# Recognition of a TonB C-terminal domain by a minibinder

The target is a TonB C-terminal domain-containing protein from Xanthomonadaceae. Its site combines a helix with a neighboring β-strand, offering both side-chain packing and backbone hydrogen bonds.

Target sequence: MPAAVSTARAAFVAGVLALCGLATPGAGRADDALEARYRMALHQAVQSQWRKPDIAGDVRCRVLVRQLPGGDVVSVEPVLECGFDASARQSLLEAVYRASPLPYAGFERVFERQLVITFTSGAP

Starting binder, 65 residues: QAIDVMIEIFERLRDNPNSKELEIPYFGGDEELERVYRSVMQLYAQGRIEEAIRRAKAVRARRAQ

Backbone model:
Amino acid sequence: MPAAVSTARAAFVAGVLALCGLATPGAGRADDALEARYRMALHQAVQSQWRKPDIAGDVRCRVLVRQLPGGDVVSVEPVLECGFDASARQSLLEAVYRASPLPYAGFERVFERQLVITFTSGAP
Amino acid sequence: QAIDVMIEIFERLRDNPNSKELEIPYFGGDEELERVYRSVMQLYAQGRIEEAIRRAKAVRARRAQ
């Protein structure tokens, strides 16, 4: 490409710097979009490993997932709000472990060492 | 139904936008709902949460036919 385009007006640089000196709503919006993609990536990773559990009714199970940078799962523990029976809980824990390493590349800014994940089933 | 779970998840996201808690629906292997979930998650990623909810509800209405 010709260098004439690369000599873009110094005014653009100055204007951008002035705007960057204030709190920019765009930075928060960018993180929101990345967070949504992270949620979707986590859904797909766990769903692909979750062997058809026999879950009756509309129930929820909250789990605490601990992971290392890079997405390696260290532990998965059901917490107080888990309405799954023992067989369904075990199938869930196994699915999360099989999904390890969880999505990480490209999600570093929204990565959490501890995730509280609620798995929710609807009645068929 | 799994579609109702999807709608409720997005309604909770709308009502609690700063929550760090993740909700993961179980679709029972329903490939249509997986595709729909990806579509409405794209709307959510664009900041269009009300449209995501409306689209999920429209899918529910069509599936009920």
């Amino acid at each position: 490409m010709p260098a004439a385009v690369s000599t873009a007006r110094a005014a653009f640089v100055a204007g951008v710097l002035a705007l960057c000196g204030l709190a920019t709503p765009g930075a928060g919006r960018a993180d929101d979009a990345l967070e949504a993609r992270y949620r979707m990536a986590l859904h797909q990773a766990v769903q692909s490993q979750w062997r058809k559990p026999d879950i009756a009714g509309d129930v929820r199970c909250r789990v605490l997932v601990r992971q290392l940078p890079g997405g390696d799962v260290v532990s998965v523990e059901p917490v107080l709000e888990c309405g799954f029976d023992a067989s369904a809980r075990q199938s869930l824990l196994e699915a999360v472990y099989r999904a390890s390493p969880l999505p990480y590349a490209g999600f570093e800014r929204v990565f959490e060492r501890q995730l509280v994940i609620t798995f929710t089933s609807g009645a068929p | 139904q799994a579609i109702d779970v999807m709608i409720e998840i997005f309604e909770r996201l709308r009502d609690n936008p700063n929550s760090k808690e993740l909700e993961i629906p179980y679709f029972g292997g329903d490939e249509e709902l997986e595709r729909v979930y990806r579509s409405v998650m794209q709307l959510y990623a664009q900041g269009r949460i009300e449209e995501a909810i409306r689209r999920a509800k429209a899918v529910r209405a069509r599936r009920a036919q």

Residues below belong to the binder unless marked as the target's. Initially, Leu22 and Ile24 pair the binder's strand with the target's at Val116 and Thr118, while the binder's second helix rests against target Ala36, Met40 and His43. Each step modifies the working design, the best so far. Every structure and outcome reflects a computational model's view of the interface, not a laboratory measurement.

## Step 1: p.Glu23Thr and p.Met41Phe

Glu23, on the strand, touches target Thr118; Met41, on the second helix, meets target Ala36 and Met40. Owing to these swaps, the complex is predicted to weaken, and both are dropped. Thr23 keeps its neighbor and Phe41 adds target Arg39, so the contacts do not explain the decline.

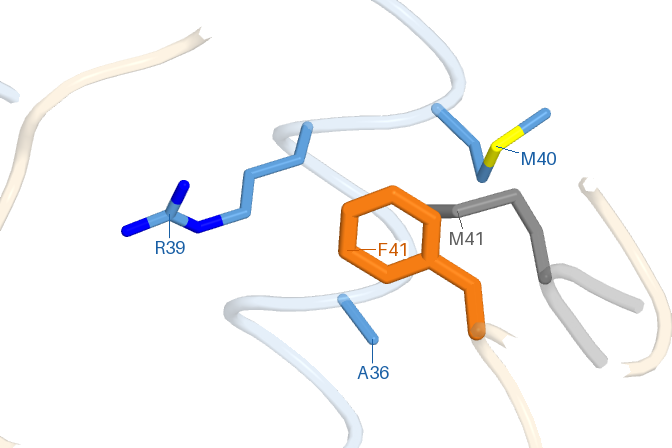
The p.Met41Phe swap, old side chain gray and new orange, with target Ala36, Arg39 and Met40 in blue. In every panel, a dashed line is a polar contact in that particular model; the text goes by what most predictions agree on, which may be fewer bonds.

## Step 2: p.Leu22Asp, p.Gln42Val and p.Tyr44Ile

Leu22 lies against target Arg39 and Ile117. On the second helix, Tyr44 meets target Ala36, while Gln42 has no steady partner. For predicted binding, the swaps are highly detrimental and are discarded. No reliable arrangement emerges. Burying aspartate beside the paired strands may be costly, although its effect is not isolated.

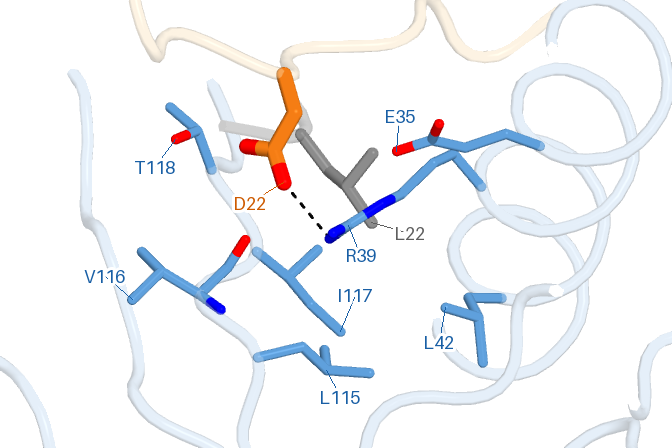
The p.Leu22Asp swap near target Arg39, Leu42 and Ile117.

## Step 3: p.Glu23Lys, p.Pro25Glu and p.Phe27Arg

Glu23 contacts target Thr118, while strand residue Pro25 and loop residue Phe27 touch target His43. Modeling suggests a large loss of affinity, so the starting design stays. The variant cannot be placed with confidence, perhaps because charged groups replace the nonpolar surfaces around that histidine.

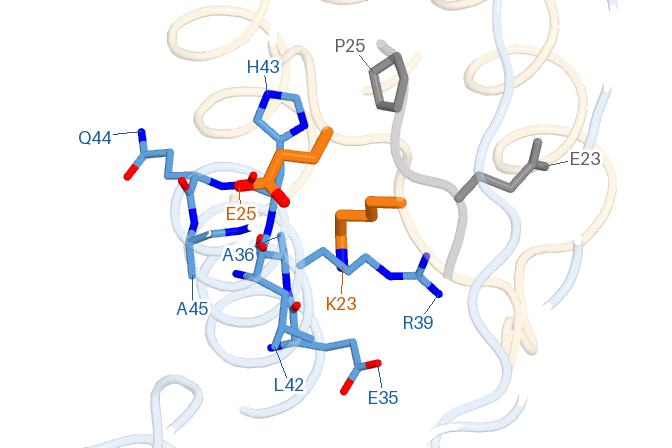
The p.Glu23Lys and p.Pro25Glu swaps, overlaid on the earlier pose, near target Arg39 and His43.

## Step 4: p.Gln1Arg, p.Glu21His and p.Ile24Leu

Gln1 grazes the target, loop residue Glu21 forms a salt bridge with target Arg62, and Ile24 nestles among target Leu42, His43, Ile117 and Phe119. If these swaps were made, binding would be expected to suffer severely; none is kept. The binder's position becomes uncertain. Losing the salt bridge or isoleucine's strand-favoring β-branch could each contribute.

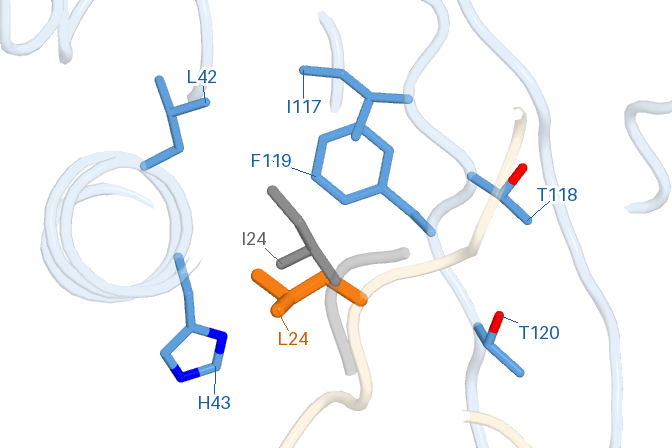
The p.Ile24Leu swap, overlaid on the earlier pose, among target Leu42, His43, Ile117 and Phe119.

## Step 5: p.Gln1Tyr, p.Leu22Ala and p.Glu23Asn

Gln1 skims target Asp58, Leu22 meets target Arg39 and Ile117, and Glu23 touches target Thr118. The variant's predicted affinity is roughly maintained, and the working design stands. Ala22 retains only backbone pairing with target Val116, but Tyr1 and Asn23 hydrogen-bond to target Arg60 and Arg62, respectively. Such gains may offset the lost leucine packing.

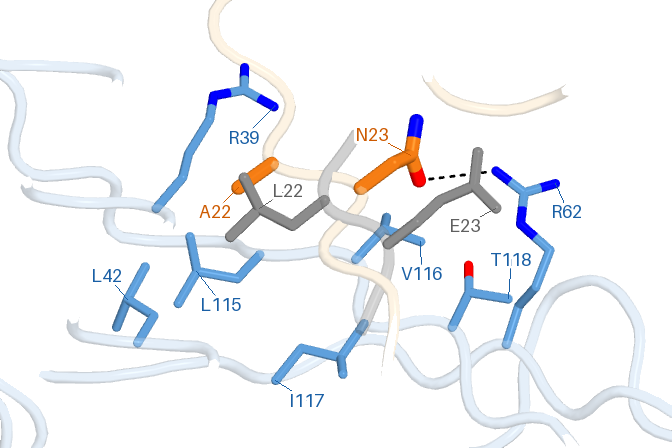
The p.Leu22Ala and p.Glu23Asn swaps beside target Arg39, Arg62 and Val116.

## Step 6: p.Gln1His and p.Leu22Ile

Gln1 is loosely engaged at the binder's tip, whereas Leu22 sits against target Arg39 and Ile117. With these swaps, the modeled complex holds about as before, and neither is adopted. His1 reaches target Pro124. Ile22 preserves the backbone pairing and contacts target Leu42 and Ile117, suggesting that another aliphatic shape fits here.

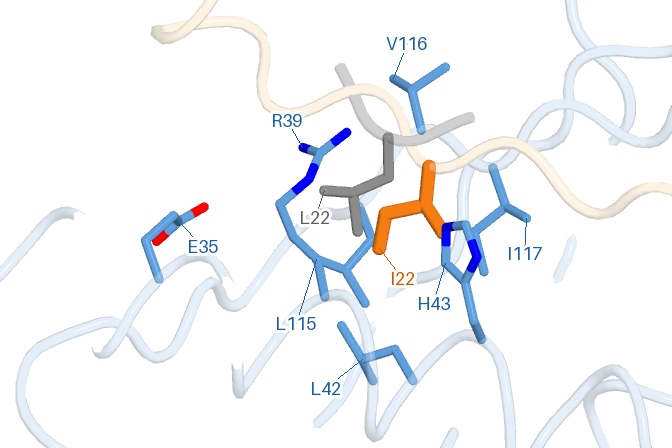
The p.Leu22Ile swap near target Arg39, Leu42 and Ile117.

## Step 7: p.Gly28Pro, p.Glu34Asn and p.Arg38Gly

Loop residue Gly28 has no steady partner. On the second helix, Glu34 hydrogen-bonds to target His43, and Arg38 brushes target Met40 and Gln44. As far as computed binding goes, the swaps are about neutral and are left behind. Positions 34 and 38 disengage, but the binder shifts and Tyr26 gains a backbone bond to target Gly122, possibly compensating.

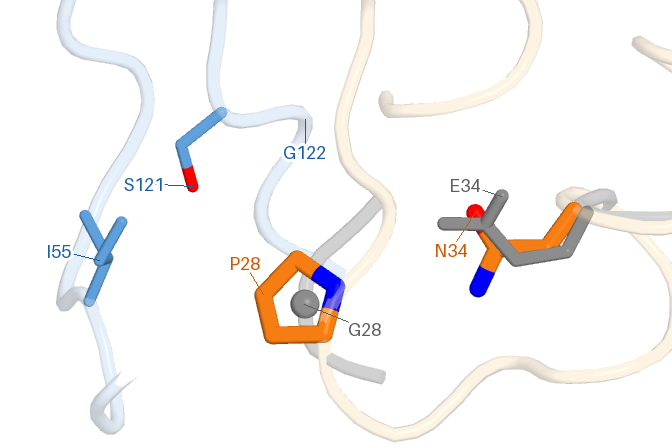
The p.Gly28Pro and p.Glu34Asn swaps, old binder overlaid on the new pose, with target Ile55, Ser121 and Gly122.

## Step 8: p.Tyr26Leu and p.Ala45Gly

Tyr26 ends the strand against target Trp50, while helical Ala45 grazes target Ala33 and Ala36. Modeling suggests that the binder gains affinity, and this variant becomes the working design. Leu26 contacts target Val46, Gln47, Trp50 and Phe119 and pairs its backbone with target Thr120; Gly45 remains peripheral. Leucine may fit this largely hydrophobic patch better than tyrosine, though neither swap is tested alone.

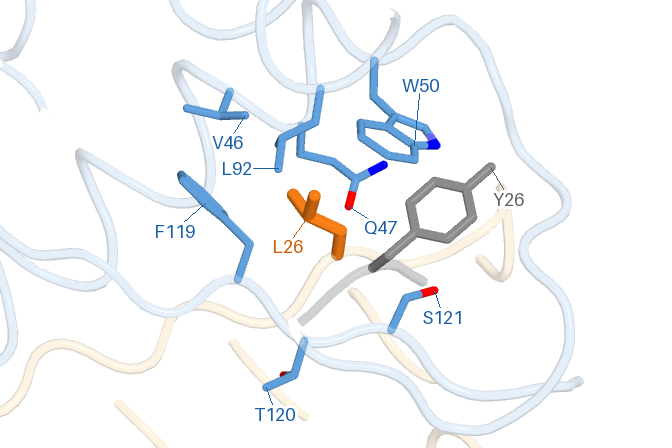
The p.Tyr26Leu swap among target Val46, Gln47, Trp50 and Phe119.

## Step 9: p.Gln1Phe, p.Glu23Leu and p.Arg38Gln

Gln1 now hydrogen-bonds to target Asp58, Glu23 makes only glancing contacts, and Arg38 leans on target Met40. These swaps would be expected to compromise binding and are set aside. Phe1 covers target Asp58 through Arg60, and Leu23 meets target Val116. However, Leu22 loses target Ile117 and its backbone bond to target Thr118, which may outweigh the gains.

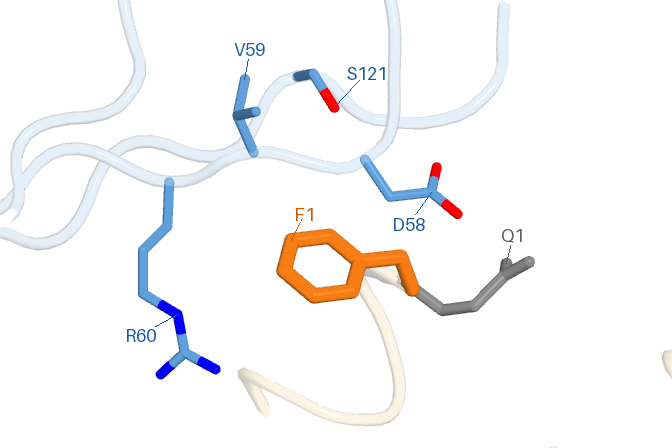
The p.Gln1Phe swap, old binder overlaid on the new pose, beside target Asp58, Val59 and Arg60.

## Step 10: p.Leu26Thr and p.Phe27Arg

Leu26 occupies the patch around target Val46 and Phe119, and Phe27 touches target His43. The variant's predicted affinity falls sharply, leaving the working design unchanged. No dependable bound geometry appears. Small, polar threonine and charged arginine are probably poor substitutes for these hydrophobic side chains.

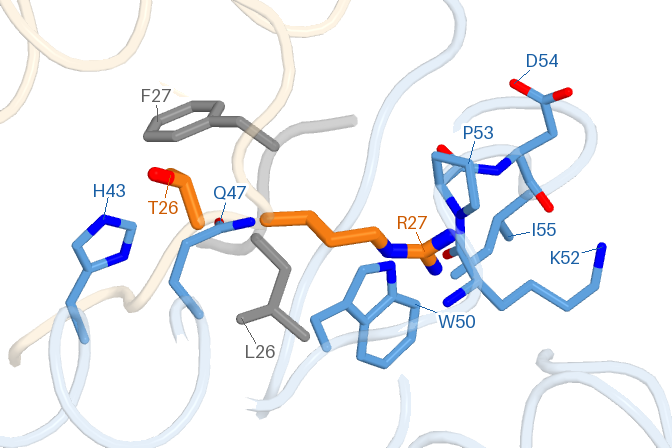
The p.Leu26Thr and p.Phe27Arg swaps, overlaid on the earlier pose, near target His43, Gln47 and Trp50.

## Step 11: p.Gln1Leu and p.Val40Leu

Gln1 has a backbone-mediated hydrogen bond with target Asp58; Val40, in the second helix, has no steady target contact. Owing to these swaps, the modeled complex strengthens, and both are carried forward. Leu1 lies along target Asp58 through Arg60, the binder shifts, and Glu8 forms a salt bridge with target Arg60. Leu40 stays off the interface, so any contribution is presumably indirect.

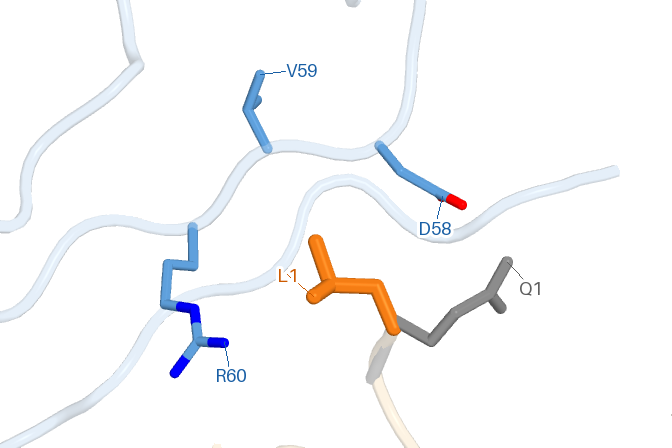
The p.Gln1Leu swap, old binder overlaid on the new pose, beside target Asp58, Val59 and Arg60.

## Step 12: p.Ile24Phe and p.Gly28Glu

Ile24 pairs with the target strand and contacts target Arg39, Leu42 and Ile117; Gly28 skims target Trp50, Lys52 and Thr120. For predicted binding, the swaps are strongly detrimental and are rejected. The model finds no convincing placement. Phenylalanine may crowd the center of the site, or the loop may need a conformation that glutamate disfavors.

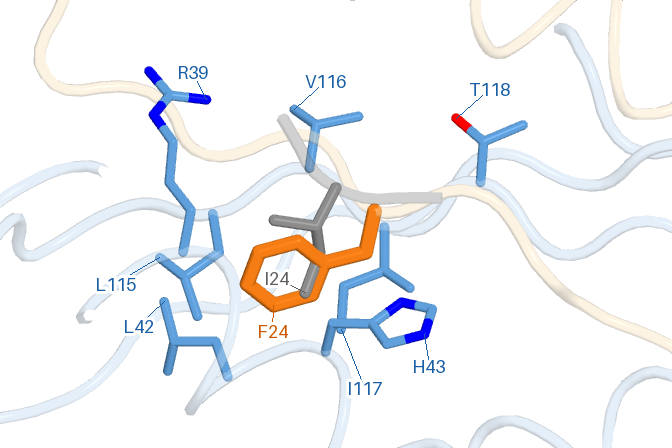
The p.Ile24Phe swap, overlaid on the earlier pose, among target Arg39, Leu42 and Ile117.

## Step 13: p.Leu1Gln, p.Ile9Phe and p.Arg38Phe

Leu1 covers target Asp58 through Arg60. Ile9, on the first helix, just reaches target Thr118, and Arg38 brushes target Met40 and Gln44. Modeling suggests a gain in affinity, and all three swaps enter the working design. Gln1 keeps target Asp58, Phe9 meets target Arg39, and Phe38 spans target Met40, His43 and Gln44. The rings plausibly improve coverage of the target helix, although their separate contributions are unknown.

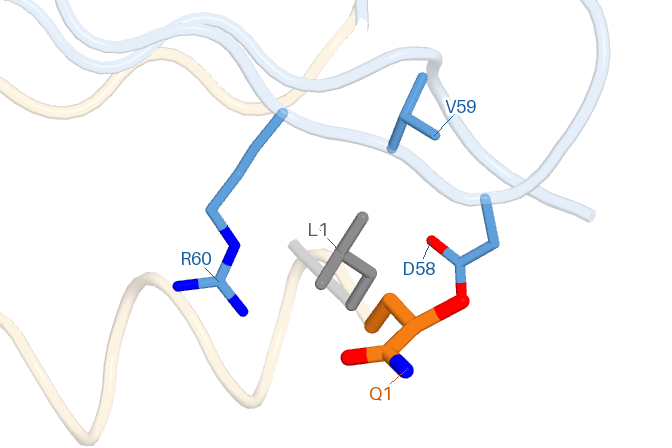
The p.Leu1Gln swap beside target Asp58, Val59 and Arg60.

## Step 14: p.Lys20Arg and p.Pro25Gln

Loop residue Lys20 grazes target Glu112 and Gln114, while Pro25's backbone hydrogen-bonds to target His43. If these swaps were made, binding would be expected to deteriorate greatly, so neither is retained. Arg20 forms a salt bridge with target Glu112, and Gln25 adds target Thr118. The binder shifts, however, and Leu22 loses its backbone bond to target Gln114 while Ile24 leaves target Leu115, suggesting a poorly seated strand.

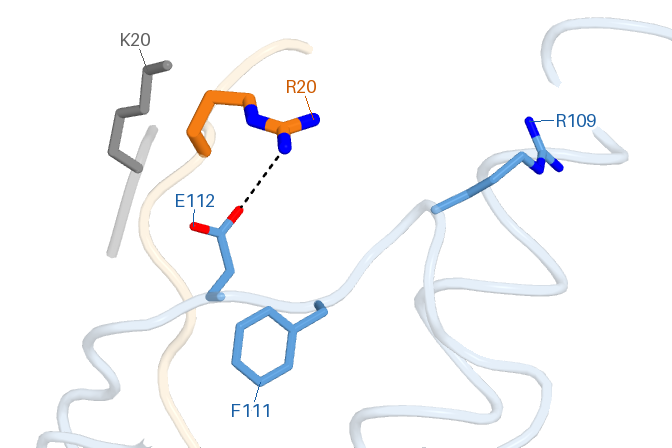
The p.Lys20Arg swap near target Arg109, Phe111 and Glu112.

## Step 15: p.Glu23Tyr and p.Met41Glu

Glu23 now forms a salt bridge with target Arg62 and a hydrogen bond with target Thr118; Met41 rests on target Ala36, Arg39 and Met40. The variant's computed affinity drops steeply, and it is discarded. Tyr23 merely touches target Thr118. Glu41 gains a salt bridge with target Arg39, apparently too little to repay the lost polar bonds or partial burial of its charge.

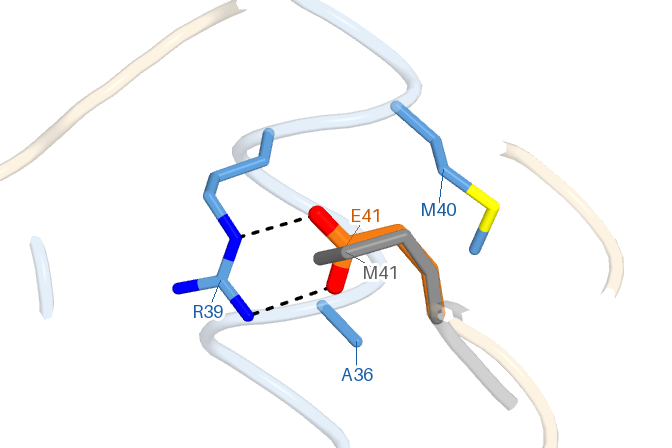
The p.Met41Glu swap beside target Ala36, Arg39 and Met40.

## Step 16: p.Leu26Lys, p.Glu34Asp and p.Phe38Leu

Leu26's neighbors include target Val46, Ile117 and Phe119, while Glu34 and Phe38 both engage target His43. Owing to these swaps, the complex is predicted to weaken drastically, and the working design stands. No bound arrangement is well supported. Lysine's charge in a hydrophobic patch is a likely cause, though the smaller residues at 34 and 38 may contribute.

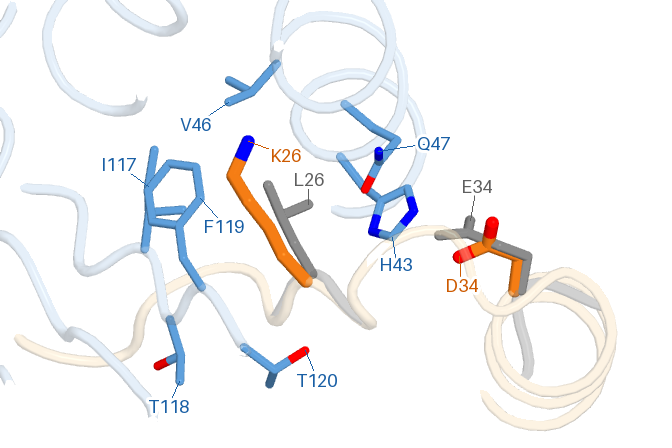
The p.Leu26Lys and p.Glu34Asp swaps, overlaid on the earlier pose, near target His43, Val46 and Phe119.

## The resulting design and its interface

The best design overall comes from step 13 and carries p.Ile9Phe, p.Tyr26Leu, p.Arg38Phe, p.Val40Leu and p.Ala45Gly. It is predicted to bind far better than the start, with a confidently modeled interface.

Final sequence: QAIDVMIEFFERLRDNPNSKELEIPLFGGDEELERVYFSLMQLYGQGRIEEAIRRAKAVRARRAQ

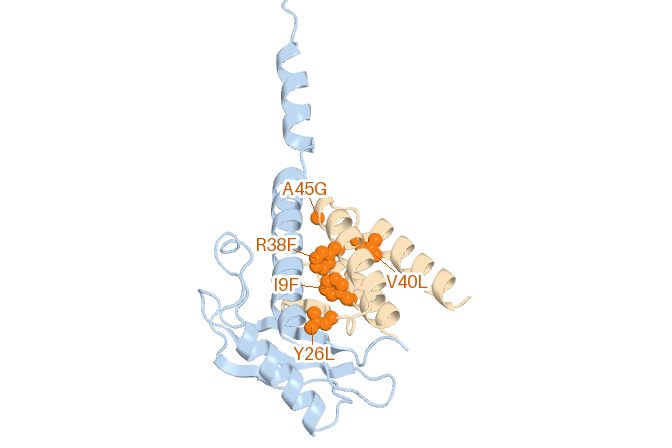
The final complex, target pale blue and binder pale orange, with side chains that differ from the start as orange spheres.

The predictions favor a binder strand, positions 22 to 26, paired with target Gln114, Val116 and Thr118. Its alternating aliphatic residues, Leu22, Ile24 and Leu26, fit between the target's helix and strand, with some latitude at 22. Glu23 and Glu8 complement target Arg62 and Arg60. Hydrophobic Phe9, Phe27, Phe38 and Met41 cover the target helix, and Glu34 hydrogen-bonds to target His43. Position 1 shows no consistent preference.

Because the swaps come in groups, individual cautions remain inferences. The predictions favor keeping isoleucine at 24 and proline at 25, avoiding charge at 22, 26, 27 and 41, and preserving strand pairing ahead of adding a peripheral salt bridge.